The binder covers a patch of beta strands on a DUF3887 domain-containing protein from Aquimarina, where acidic and polar side chains lie beside hydrophobic ones. All structures and binding changes here come from computation, not experiment.

Target: MKKIIYFSLFFCFHIGVSQTDVDYESTMKTIIDSYNANDAQKIFDQFSGDLQTAFNLDKVKEFITKNMDSQGKFSEFDLMDQDEGYRYLVQSDSDSVILVIQLSADLKLTKFLLE

Starting antibody Fv: VH: EVQLVESGGSVVQPGRALRLSCAASGITISDYYMYWVRQAPGKGLEWLGVINRDGSHIYYADSVKGRFTISRDNSKNTLYLQMNSLRIEDTAVYYCAKDPGSSGRLFHAMDVWGQGTTVTVSS VL: QSVLTQPRSVSGSPGQSVTISCTGTSSDGGRFLFFSWYQQHPGKAPKFMIYDGNKRPSGVPDRFSGSKSGNTASLIISGLQAEDEADYYCSSFNLKMTLVFGGGTQLTVL

Predicted complex (target, then binder):
């Protein structure tokens, strides 16, 4: 059995920024942009297979419609904590919401919920 | 050493305007949400508002909304509070403070405070 | 309207423990999030003591601890020392991007 060790040359010299933080930020940008564009498929494509089963495309469409009606568009987001998933404060047109996400090793969403 | 220093407090008459400054050192304030808080003599702390990192979002307490304006000049590493239509009840020590969070993180807390600048509104 | 209520004063003897409560009430059913605690000695700026209900910043002695349940936060100070005599303020965030402070609690160490 060969172990292939890939050495990543990605150095992040900025204090307080990890590759995991970058991956979560990128995923959040995709979610926000797709929500604002009413692109349920693009959000759904971020889901793991198990999440796609539990939270199907029709539920993603309903999520967008319901939250667009009550909150409007999403804008700035900031990480609040990581205690039970990555909890983000997301500013909206009307106020704000807390969106909780979790990523697998292959960068698919395994958790996606509003608190 | 991270330091915030408020300035511009003075004695003014009711109805006048005053601009406070908060100069930061030891940090780059464009990384942080910033706050204004005041404390009237013998009274508790009163949150006045918050401004996000690039100044695109600003939120105010109802008590000062419409009269006070928070702004920032990130190139000068400085936060501002413009106070218009000043009233006797605006008499207080005014503090600036920063959120601990940078790099897309927000704590909704004030970890570093200035020493305050005193505004007295009297006729 | 959102209000944080604290006791006006509490007291304890050196070496004892005290608890300062902070209870949120809101006429519109708003939530109280991210409770924080600040210590203020006379003539000084507030000092950051507890955040997110129970987390302690670096440099704060571990005899200061916090807890939260629903709309109530508590600051627990064990092993009271004379320098703990100060005013203590809680704060909370709401989803309308505003903060509120409690009215403050004067701690006396007898």
């Amino acid at each position: 059995m060969k172990k292939i060790i890939y050495f990543s040359l990605f150095f992040c010299f900025h204090i307080g920024v990890s590759q995991t933080d970058v991956d979560y930020e990128s995923t959040m940008k995709t979610i926000i942009d797709s929500y604002n564009a009413n692109d349920a498929q693009k959000i759904f494509d971020q889901f793991s297979g198990d999440l796609q089963t539990a939270f199907n495309l029709d539920k993603v469409k309903e999520f967008i419609t319901k939250n667009m009606d009550s909150q409007g568009k999403f804008s700035e987001f900031d990480l609040m904590d990581q205690d039970e998933g990555y909890r983000y404060l997301v500013q909206s047109d009307s106020d704000s919401v807390i969106l909780v996400i979790q990523l697998s090793a292959d960068l698919k969403l395994t958790k996606f919920l509003l608190e | 050493e991270v330091q915030l220093v408020e300035s511009g407090g003075s004695v003014v008459q009711p109805g006048r305007a005053l601009r406070l400054s908060c100069a930061a050192s030891g940090i780059t304030i464009s990384d942080y949400y910033m706050y204004w808080v005041r404390q009237a003599p013998g009274k508790g702390l009163e949150w006045l508002g918050v401004i996000n990192r690039d100044g695109s979002h600003i939120y105010y307490a109802d008590s000062v909304k419409g009269r006070f304006t928070i702004s920032r000049d990130n190139s000068k590493n400085t936060l501002y509070l413009q106070m218009n239509s000043l009233r006797i009840e605006d008499t207080a020590v005014y503090y600036c403070a920063k959120d601990p969070g940078s790099s897309g993180r927000l704590f909704h807390a004030m970890d570093v405070w200035g020493q305050g600048t005193t505004v007295t509104v009297s006729s | 309207q959102s209000v944080l209520t604290q006791p006006r004063s509490v007291s304890g003897s050196p070496g004892q423990s005290v608890t300062i409560s902070c209870t949120g009430t809101s006429s519109d059913g708003g939530r109280f999030l991210f409770f924080s605690w600040y210590q203020q000695h006379p003539g000084k700026a507030p000092k950051f003591m507890i955040y997110d209900g129970n987390k302690r910043p670096s440099g704060v002695p571990d005899r200061f601890s916090g807890s939260k349940s629903g709309n109530t936060a508590s600051l627990i100070i064990s092993g009271l020392q004379a320098e703990d005599e100060a005013d203590y303020y809680c704060s909370s965030f709401n989803l309308k991007m505003t903060l509120v402070f409690g009215g403050g609690t004067q701690l006396t160490v007898l």

Residues labelled heavy or light belong to the binder, and numbering runs sequentially along each chain, not by an antibody scheme. Each step modifies the parent, the best design so far.

## Step 1: Heavy 105 and 107

Heavy Arg105, in CDR-H3, rests on target Leu79 and hydrogen-bonds to Gln82; heavy Phe107 has no lasting contact. Do p.Arg105Gly and p.Phe107Tyr strengthen or weaken the complex?

Result: They greatly weaken it, by prediction. No reliable pose emerges. Glycine removes the side chain and makes the loop more flexible, though Tyr107 may contribute too.

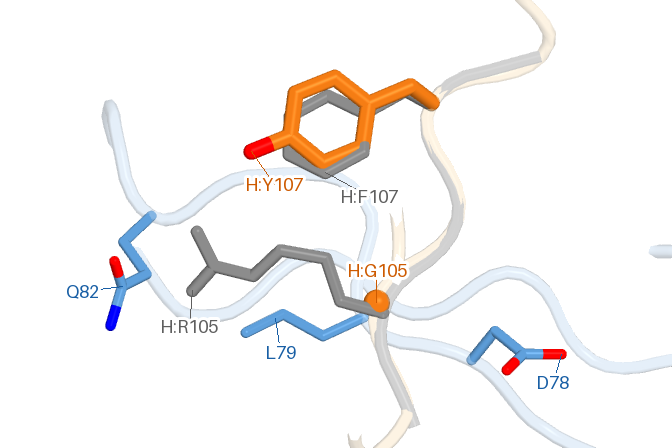
Heavy p.Arg105Gly and p.Phe107Tyr, overlaid on the parent pose near target Leu79 and Gln82, with old side chains gray, new ones orange and target residues blue. Here and below, any dashes link polar atoms that lie close in one sampled model; some don't hold up in repeat predictions, and the text doesn't count them.

## Step 2: Heavy 33 and 105

Heavy Tyr33, in CDR-H1, lies against target Asp78 and hydrogen-bonds to it and Gln91. Rate p.Tyr33Ser with p.Arg105Trp, at the Leu79 and Gln82 contact: helps, hurts, or neutral?

Result: Hurts predicted binding badly. The docking is uncertain. Serine probably lacks tyrosine's reach, and rigid tryptophan cannot bend like arginine.

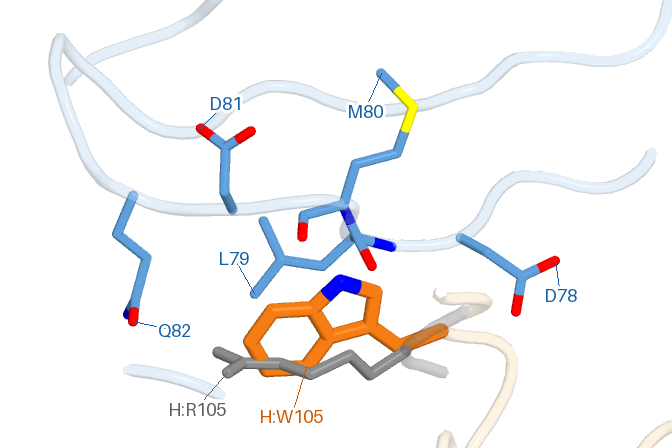
Heavy p.Arg105Trp, overlaid on the parent pose beside target Asp78 to Gln82.

## Step 3: Heavy 53 and 106

Heavy Arg53, in CDR-H2, forms a salt bridge with target Asp78. Heavy Leu106 touches Asp78 and pairs its backbone with Leu79. Would p.Arg53Asn and p.Leu106Val strengthen the grip?

Result: No, the predicted grip weakens. With no dependable pose, the cause is inferred: asparagine forfeits the charge pair, and valine may be too short.

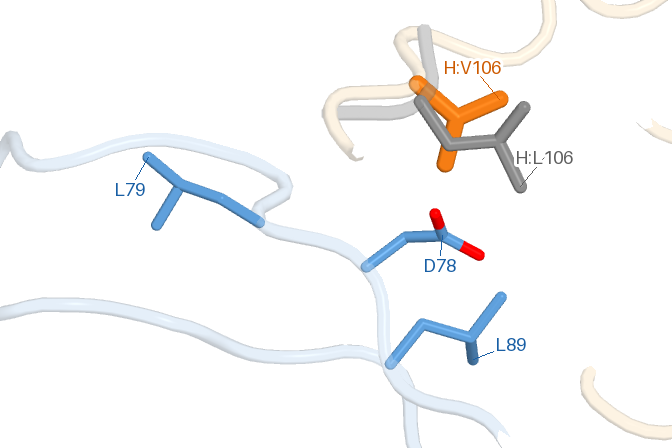
Heavy p.Leu106Val near target Asp78, Leu79 and Leu89.

## Step 4: Heavy 105 and light 93

Light Phe93, in CDR-L3, sits against target Leu89, and heavy Arg105 meets Leu79 and Gln82. Suppose light p.Phe93Arg and heavy p.Arg105Ile were introduced. What would happen to binding?

Result: It would probably weaken sharply. The model cannot place the binder reliably. Isoleucine lacks a hydrogen-bonding tip, while Arg93 would bring charge to a hydrophobic spot.

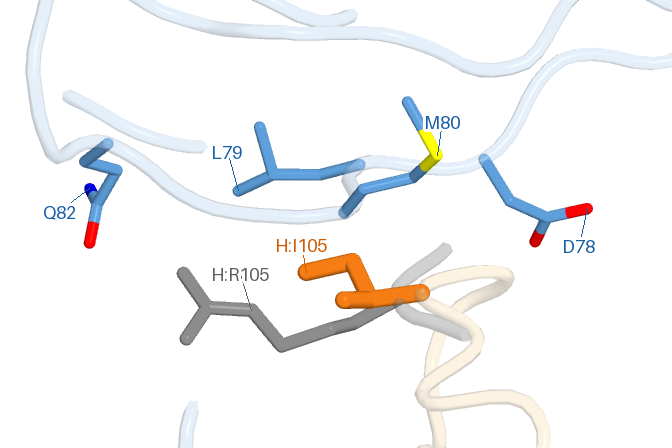
Heavy p.Arg105Ile, overlaid on the parent pose near target Leu79, Met80 and Gln82.

## Step 5: Heavy 33 and 106

Heavy Tyr33 and Leu106 both lean on target Asp78. Would p.Tyr33Asn and p.Leu106Phe tighten or loosen the grip?

Result: Loosen it greatly, the model predicts. No trustworthy pose results. Asparagine may not span Asp78 and Gln91, and phenylalanine may crowd the backbone pairing with Leu79.

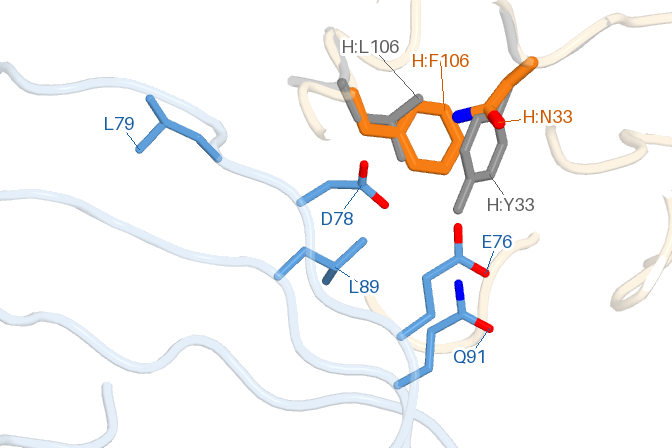
Heavy p.Leu106Phe and p.Tyr33Asn, overlaid on the parent pose near target Asp78, Leu79 and Gln91.

## Step 6: Heavy 33 and light 52

Light Asp52, in CDR-L2, sits near the like charges of target Asp81 and Asp83; heavy Tyr33 bonds to Asp78 and Gln91. How is the thermodynamic favourability of binding affected by light p.Asp52Leu and heavy p.Tyr33Glu?

Result: It goes down steeply in the prediction. The pose is unresolved. Losing the ring and putting a carboxylate beside Asp78 plausibly outweighs any relief at light 52.

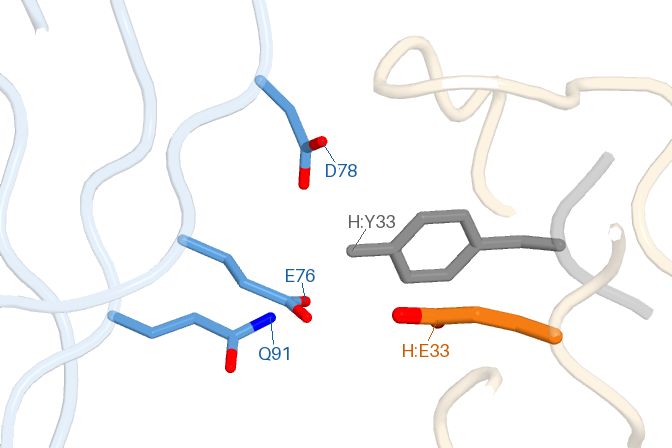
Heavy p.Tyr33Glu near target Glu76, Asp78 and Gln91.

## Step 7: Heavy 54 and 57

In CDR-H2, heavy Asp54 has no lasting contact, and His57 grazes target Ser75, Glu76 and Gln91. Do p.Asp54Ser and p.His57Asn strengthen or weaken the complex?

Result: They are predicted to strengthen it, and this becomes the parent. Asn57 hydrogen-bonds to Gln91, Ser54 brushes Glu76, and heavy Arg105 gains a bond to the Leu79 backbone. Removing a negative charge near Glu76 may also help.

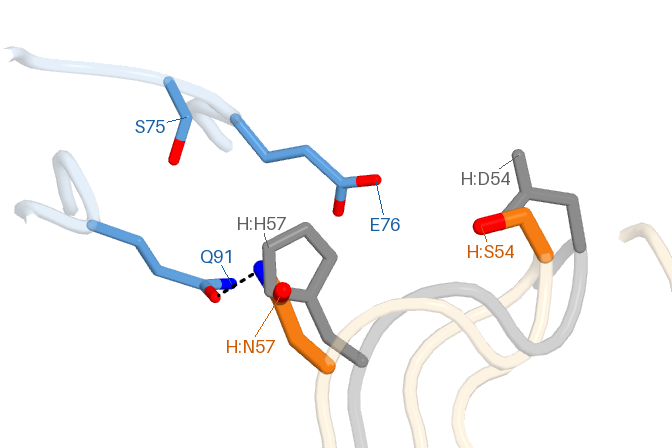
Heavy p.His57Asn and p.Asp54Ser near target Ser75, Glu76 and Gln91.

## Step 8: Heavy 54 and light 95

Heavy Ser54 skims target Glu76. Light Leu95 touches target Ile98 and hydrogen-bonds through its backbone to Ser96. Rate heavy p.Ser54Gly with light p.Leu95Phe: helps, hurts, or neutral?

Result: Hurts predicted binding severely. No convincing pose forms. The ring may fit poorly beside Ile98, or glycine may unsettle CDR-H2.

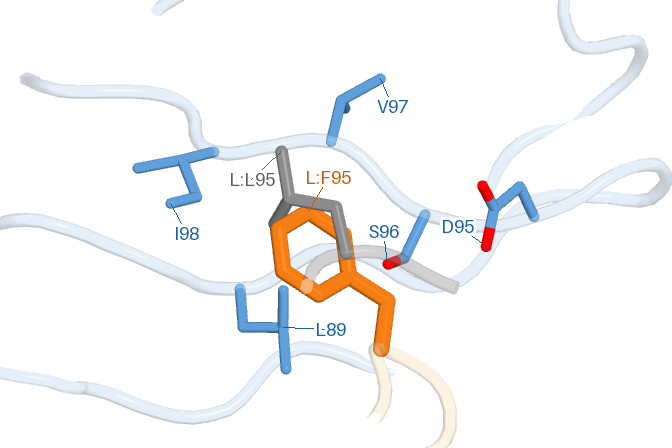
Light p.Leu95Phe near target Ser96 and Ile98.

## Step 9: Heavy 56 and 104

Heavy Ser56 just reaches target Glu76, and heavy Gly104 pairs backbones with Leu79. Would p.Ser56Phe and p.Gly104Tyr strengthen the grip?

Result: No, the predicted grip is far weaker. Placement becomes unreliable, perhaps because large rings crowd sites that held small residues.

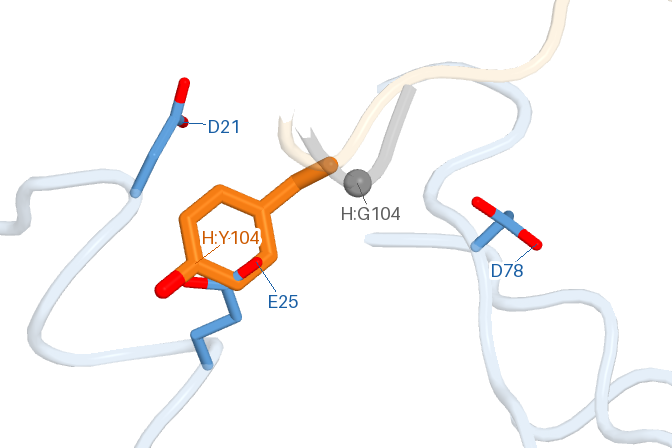
Heavy p.Gly104Tyr, overlaid on the parent pose near target Asp21, Glu25 and Asp78.

## Step 10: Heavy 52 and 108

Heavy Asn52 hydrogen-bonds to target Glu76, and heavy His108 grazes Leu89. Suppose p.Asn52Thr and p.His108Leu were introduced. What would happen to binding?

Result: It would likely improve, and both substitutions carry forward. Thr52 keeps the Glu76 bond and also touches Gln91, while Leu108 brushes Met80. Heavy Ser54 and Ser56 now bond to Glu76, and Asn57 to the target Ser92 backbone. This hydroxyl cluster around a carboxylate may outweigh the loss of light Phe93's contact with Leu89 and light Leu95's bonds to Ser96.

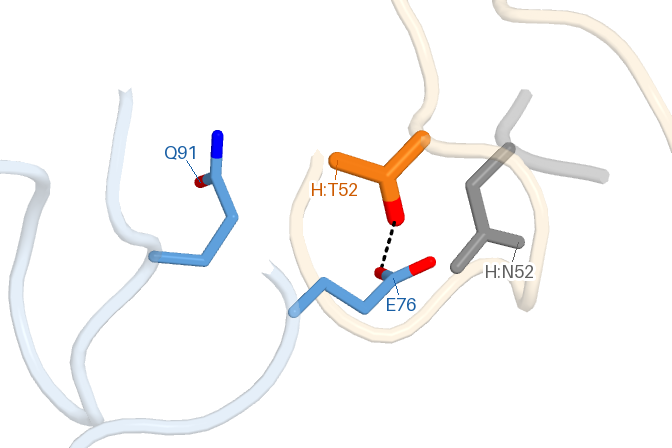
Heavy p.Asn52Thr near target Glu76 and Gln91.

## Step 11: Heavy 53 and 104

Heavy Arg53 pairs with target Asp78, and Gly104 with the Leu79 backbone. Would p.Arg53Lys and p.Gly104Ser tighten or loosen the grip?

Result: Neither, by prediction, so the parent stays. Both interactions survive while neighbouring contacts reshuffle. Lysine apparently supplies the charge, and serine is small enough to fit.

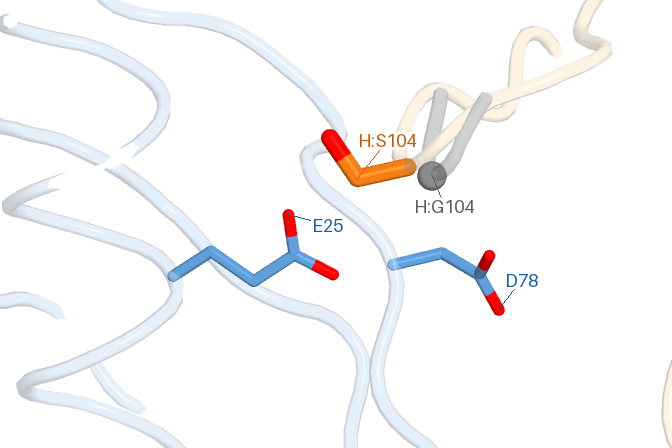
Heavy p.Gly104Ser near target Glu25 and Asp78, with the parent overlaid on the new pose.

## Step 12: Heavy 104 and 106

Heavy Gly104 and Leu106 bond to the backbone of target Leu79, and Leu106 now touches Leu89 as well as Asp78. How is the favourability of binding affected by p.Gly104Tyr and p.Leu106Phe?

Result: It is computed to fall sharply. The binder shifts. Tyr104 keeps its backbone bond and reaches target Val17 and Glu25; Phe106 keeps the packing but loses its backbone bond. Heavy Tyr33 and Asn57 lose their bonds to Gln91. The added bulk probably displaces the binder.

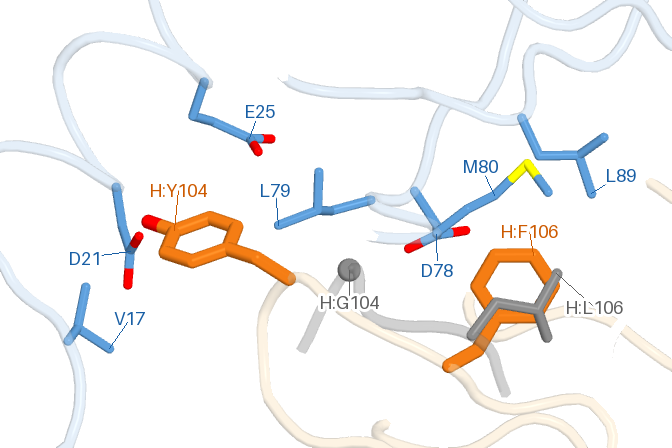
Heavy p.Leu106Phe and p.Gly104Tyr near target Val17, Glu25, Leu79 and Leu89.

## Step 13: Heavy 57 and light 97

Heavy Asn57 bonds to target Gln91 and the Ser92 and Asp95 backbones; light Met97 touches Leu89. Do heavy p.Asn57Tyr and light p.Met97Ile strengthen or weaken the complex?

Result: Neither, in the model, and the parent remains. Tyr57 bonds to target Ser75 and lies against Glu76 and Gln91, while Ile97 meets Ser96. These gains may offset the losses, which include heavy Thr52's and Ser56's bonds to Glu76.

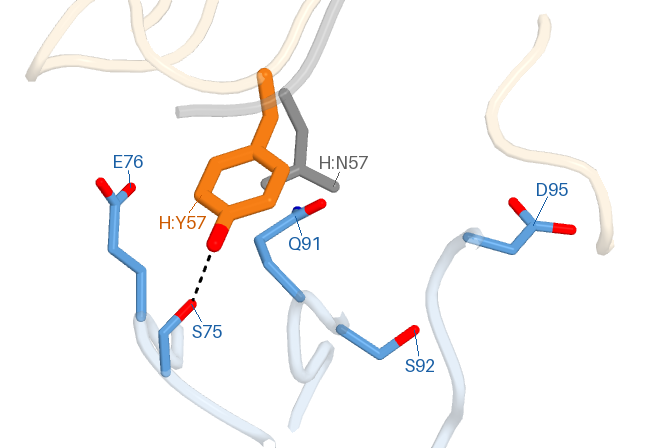
Heavy p.Asn57Tyr near target Ser75, Glu76 and Gln91.

## Step 14: Heavy 105 and light 97

Heavy Arg105 now lies along target Leu79 and Met80, bonding to their backbones; light Met97 touches Leu89. Rate heavy p.Arg105Val with light p.Met97Tyr: helps, hurts, or neutral?

Result: Hurts predicted binding. Val105 only grazes Asp78 and Leu79, and Tyr97 finds no stable partner. Valine presumably lacks arginine's reach and hydrogen-bond donors.

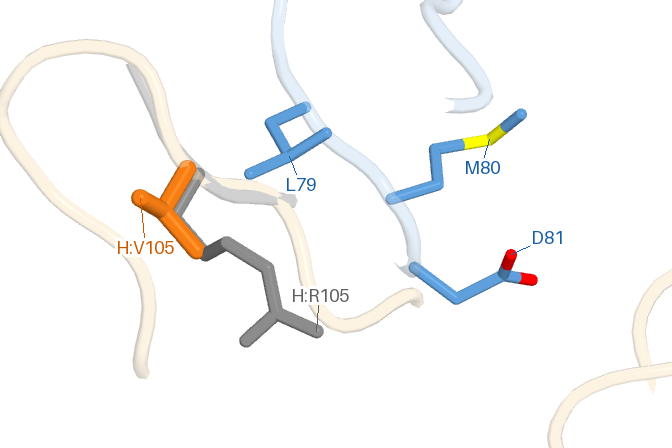
Heavy p.Arg105Val near target Leu79, Met80 and Asp81.

## Step 15: Heavy 56 and 106

Heavy Ser56 bonds to target Glu76, and Leu106 meets Asp78, Leu79 and Leu89. Would p.Ser56Gly and p.Leu106Glu strengthen the grip?

Result: No, the predicted grip weakens greatly. The binder docks differently, with Gly56 out of steady contact. Glu106 forms a salt bridge with target Arg87 but sits near Asp81. A carboxylate probably suits leucine's partly hydrophobic, partly acidic site poorly.

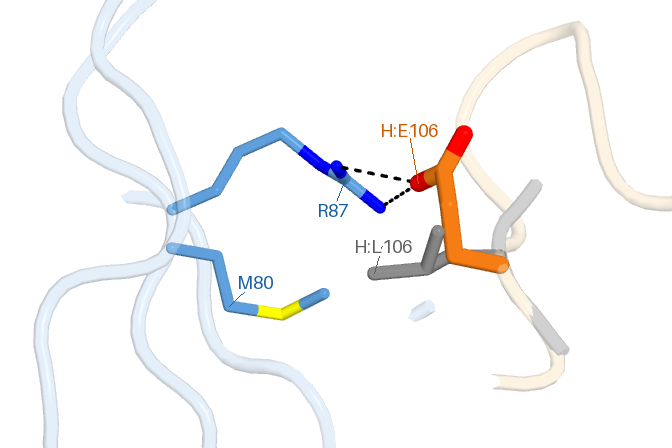
Heavy p.Leu106Glu near target Met80 and Arg87, with the parent overlaid on the new pose.

## Step 16: Heavy 58 and 106

Heavy Ile58 has no lasting contact; Leu106 touches target Asp78 and Leu89 and bonds to Leu79. Suppose p.Ile58Thr and p.Leu106Ile were introduced. What would happen to binding?

Result: It would likely improve, making this the parent. Ile106 keeps leucine's contacts and adds Met80, which light Phe93 also reaches. Heavy Tyr33 loses its Gln91 bond, and light Leu95 leaves Ile98. Isoleucine's shape may fit better, although Thr58, still without steady contact, could act indirectly.

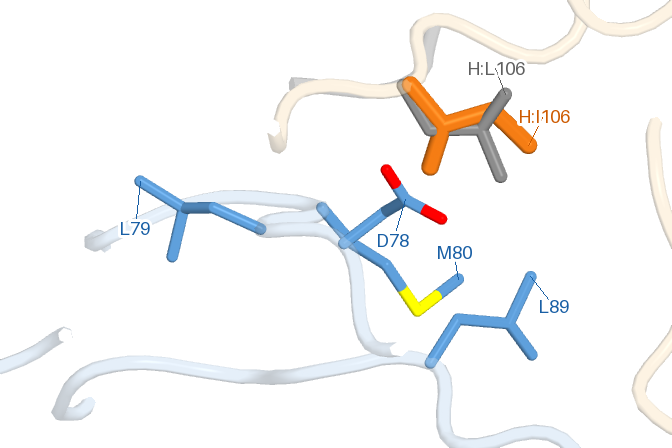
Heavy p.Leu106Ile near target Asp78, Leu79, Met80 and Leu89.

## Step 17: Light 34 and 57

Light Phe34, in CDR-L1, rests on target Met80 and Asp81; light Pro57 has no lasting contact. Would p.Phe34Gly and p.Pro57Ala tighten or loosen the grip?

Result: Neither, by prediction, so the parent stands. Neither new residue holds onto the target. The contacts do not explain why losing the ring costs so little.

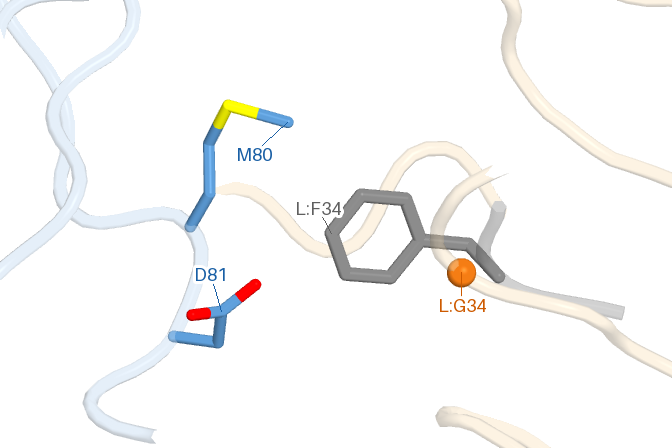
Light p.Phe34Gly near target Met80 and Asp81.

## What the target wants

The best design comes from step 16 and carries heavy p.Asn52Thr, p.Asp54Ser, p.His57Asn, p.Ile58Thr, p.Leu106Ile and p.His108Leu. It is predicted to bind far better than the start, with a confidently modelled interface.

Final design: VH: EVQLVESGGSVVQPGRALRLSCAASGITISDYYMYWVRQAPGKGLEWLGVITRSGSNTYYADSVKGRFTISRDNSKNTLYLQMNSLRIEDTAVYYCAKDPGSSGRIFLAMDVWGQGTTVTVSS VL: QSVLTQPRSVSGSPGQSVTISCTGTSSDGGRFLFFSWYQQHPGKAPKFMIYDGNKRPSGVPDRFSGSKSGNTASLIISGLQAEDEADYYCSSFNLKMTLVFGGGTQLTVL

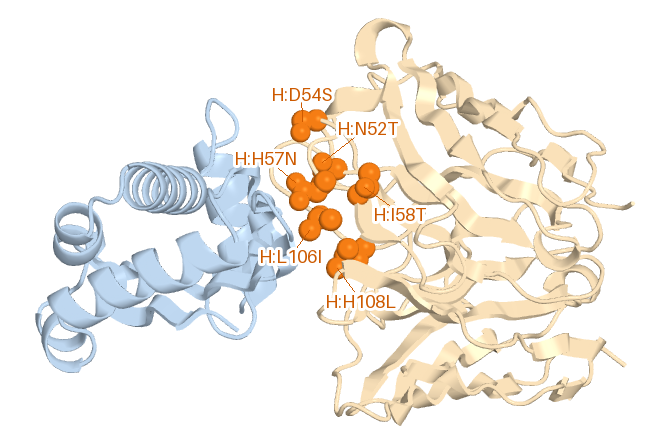
The final complex, with the target pale blue, the binder pale orange and substituted side chains as orange spheres.

Substitutions came in pairs, so single-position preferences are inferences. The predictions favour CDR-H3 backbone pairing with target Leu79, using glycine or serine at heavy 104, arginine at 105 and isoleucine at 106, which packs against Asp78, Met80 and Leu89. At target Asp78 they favour heavy Tyr33 and a positive residue at heavy 53.

Around target Glu76, they favour small hydroxyl side chains at heavy 52, 54 and 56. Heavy Asn57 and Tyr59 engage the stretch from target Gln91 to Asp95, and tyrosine appears tolerable at 57. Light Phe93 and Met97 cover target Met80 and Leu89, while light Phe34 seems dispensable.

The predictions disfavour replacing heavy Tyr33 or Arg105, putting aromatic rings at heavy 104 or 106, and placing acidic side chains at heavy 33 or 106, beside an already acidic strand.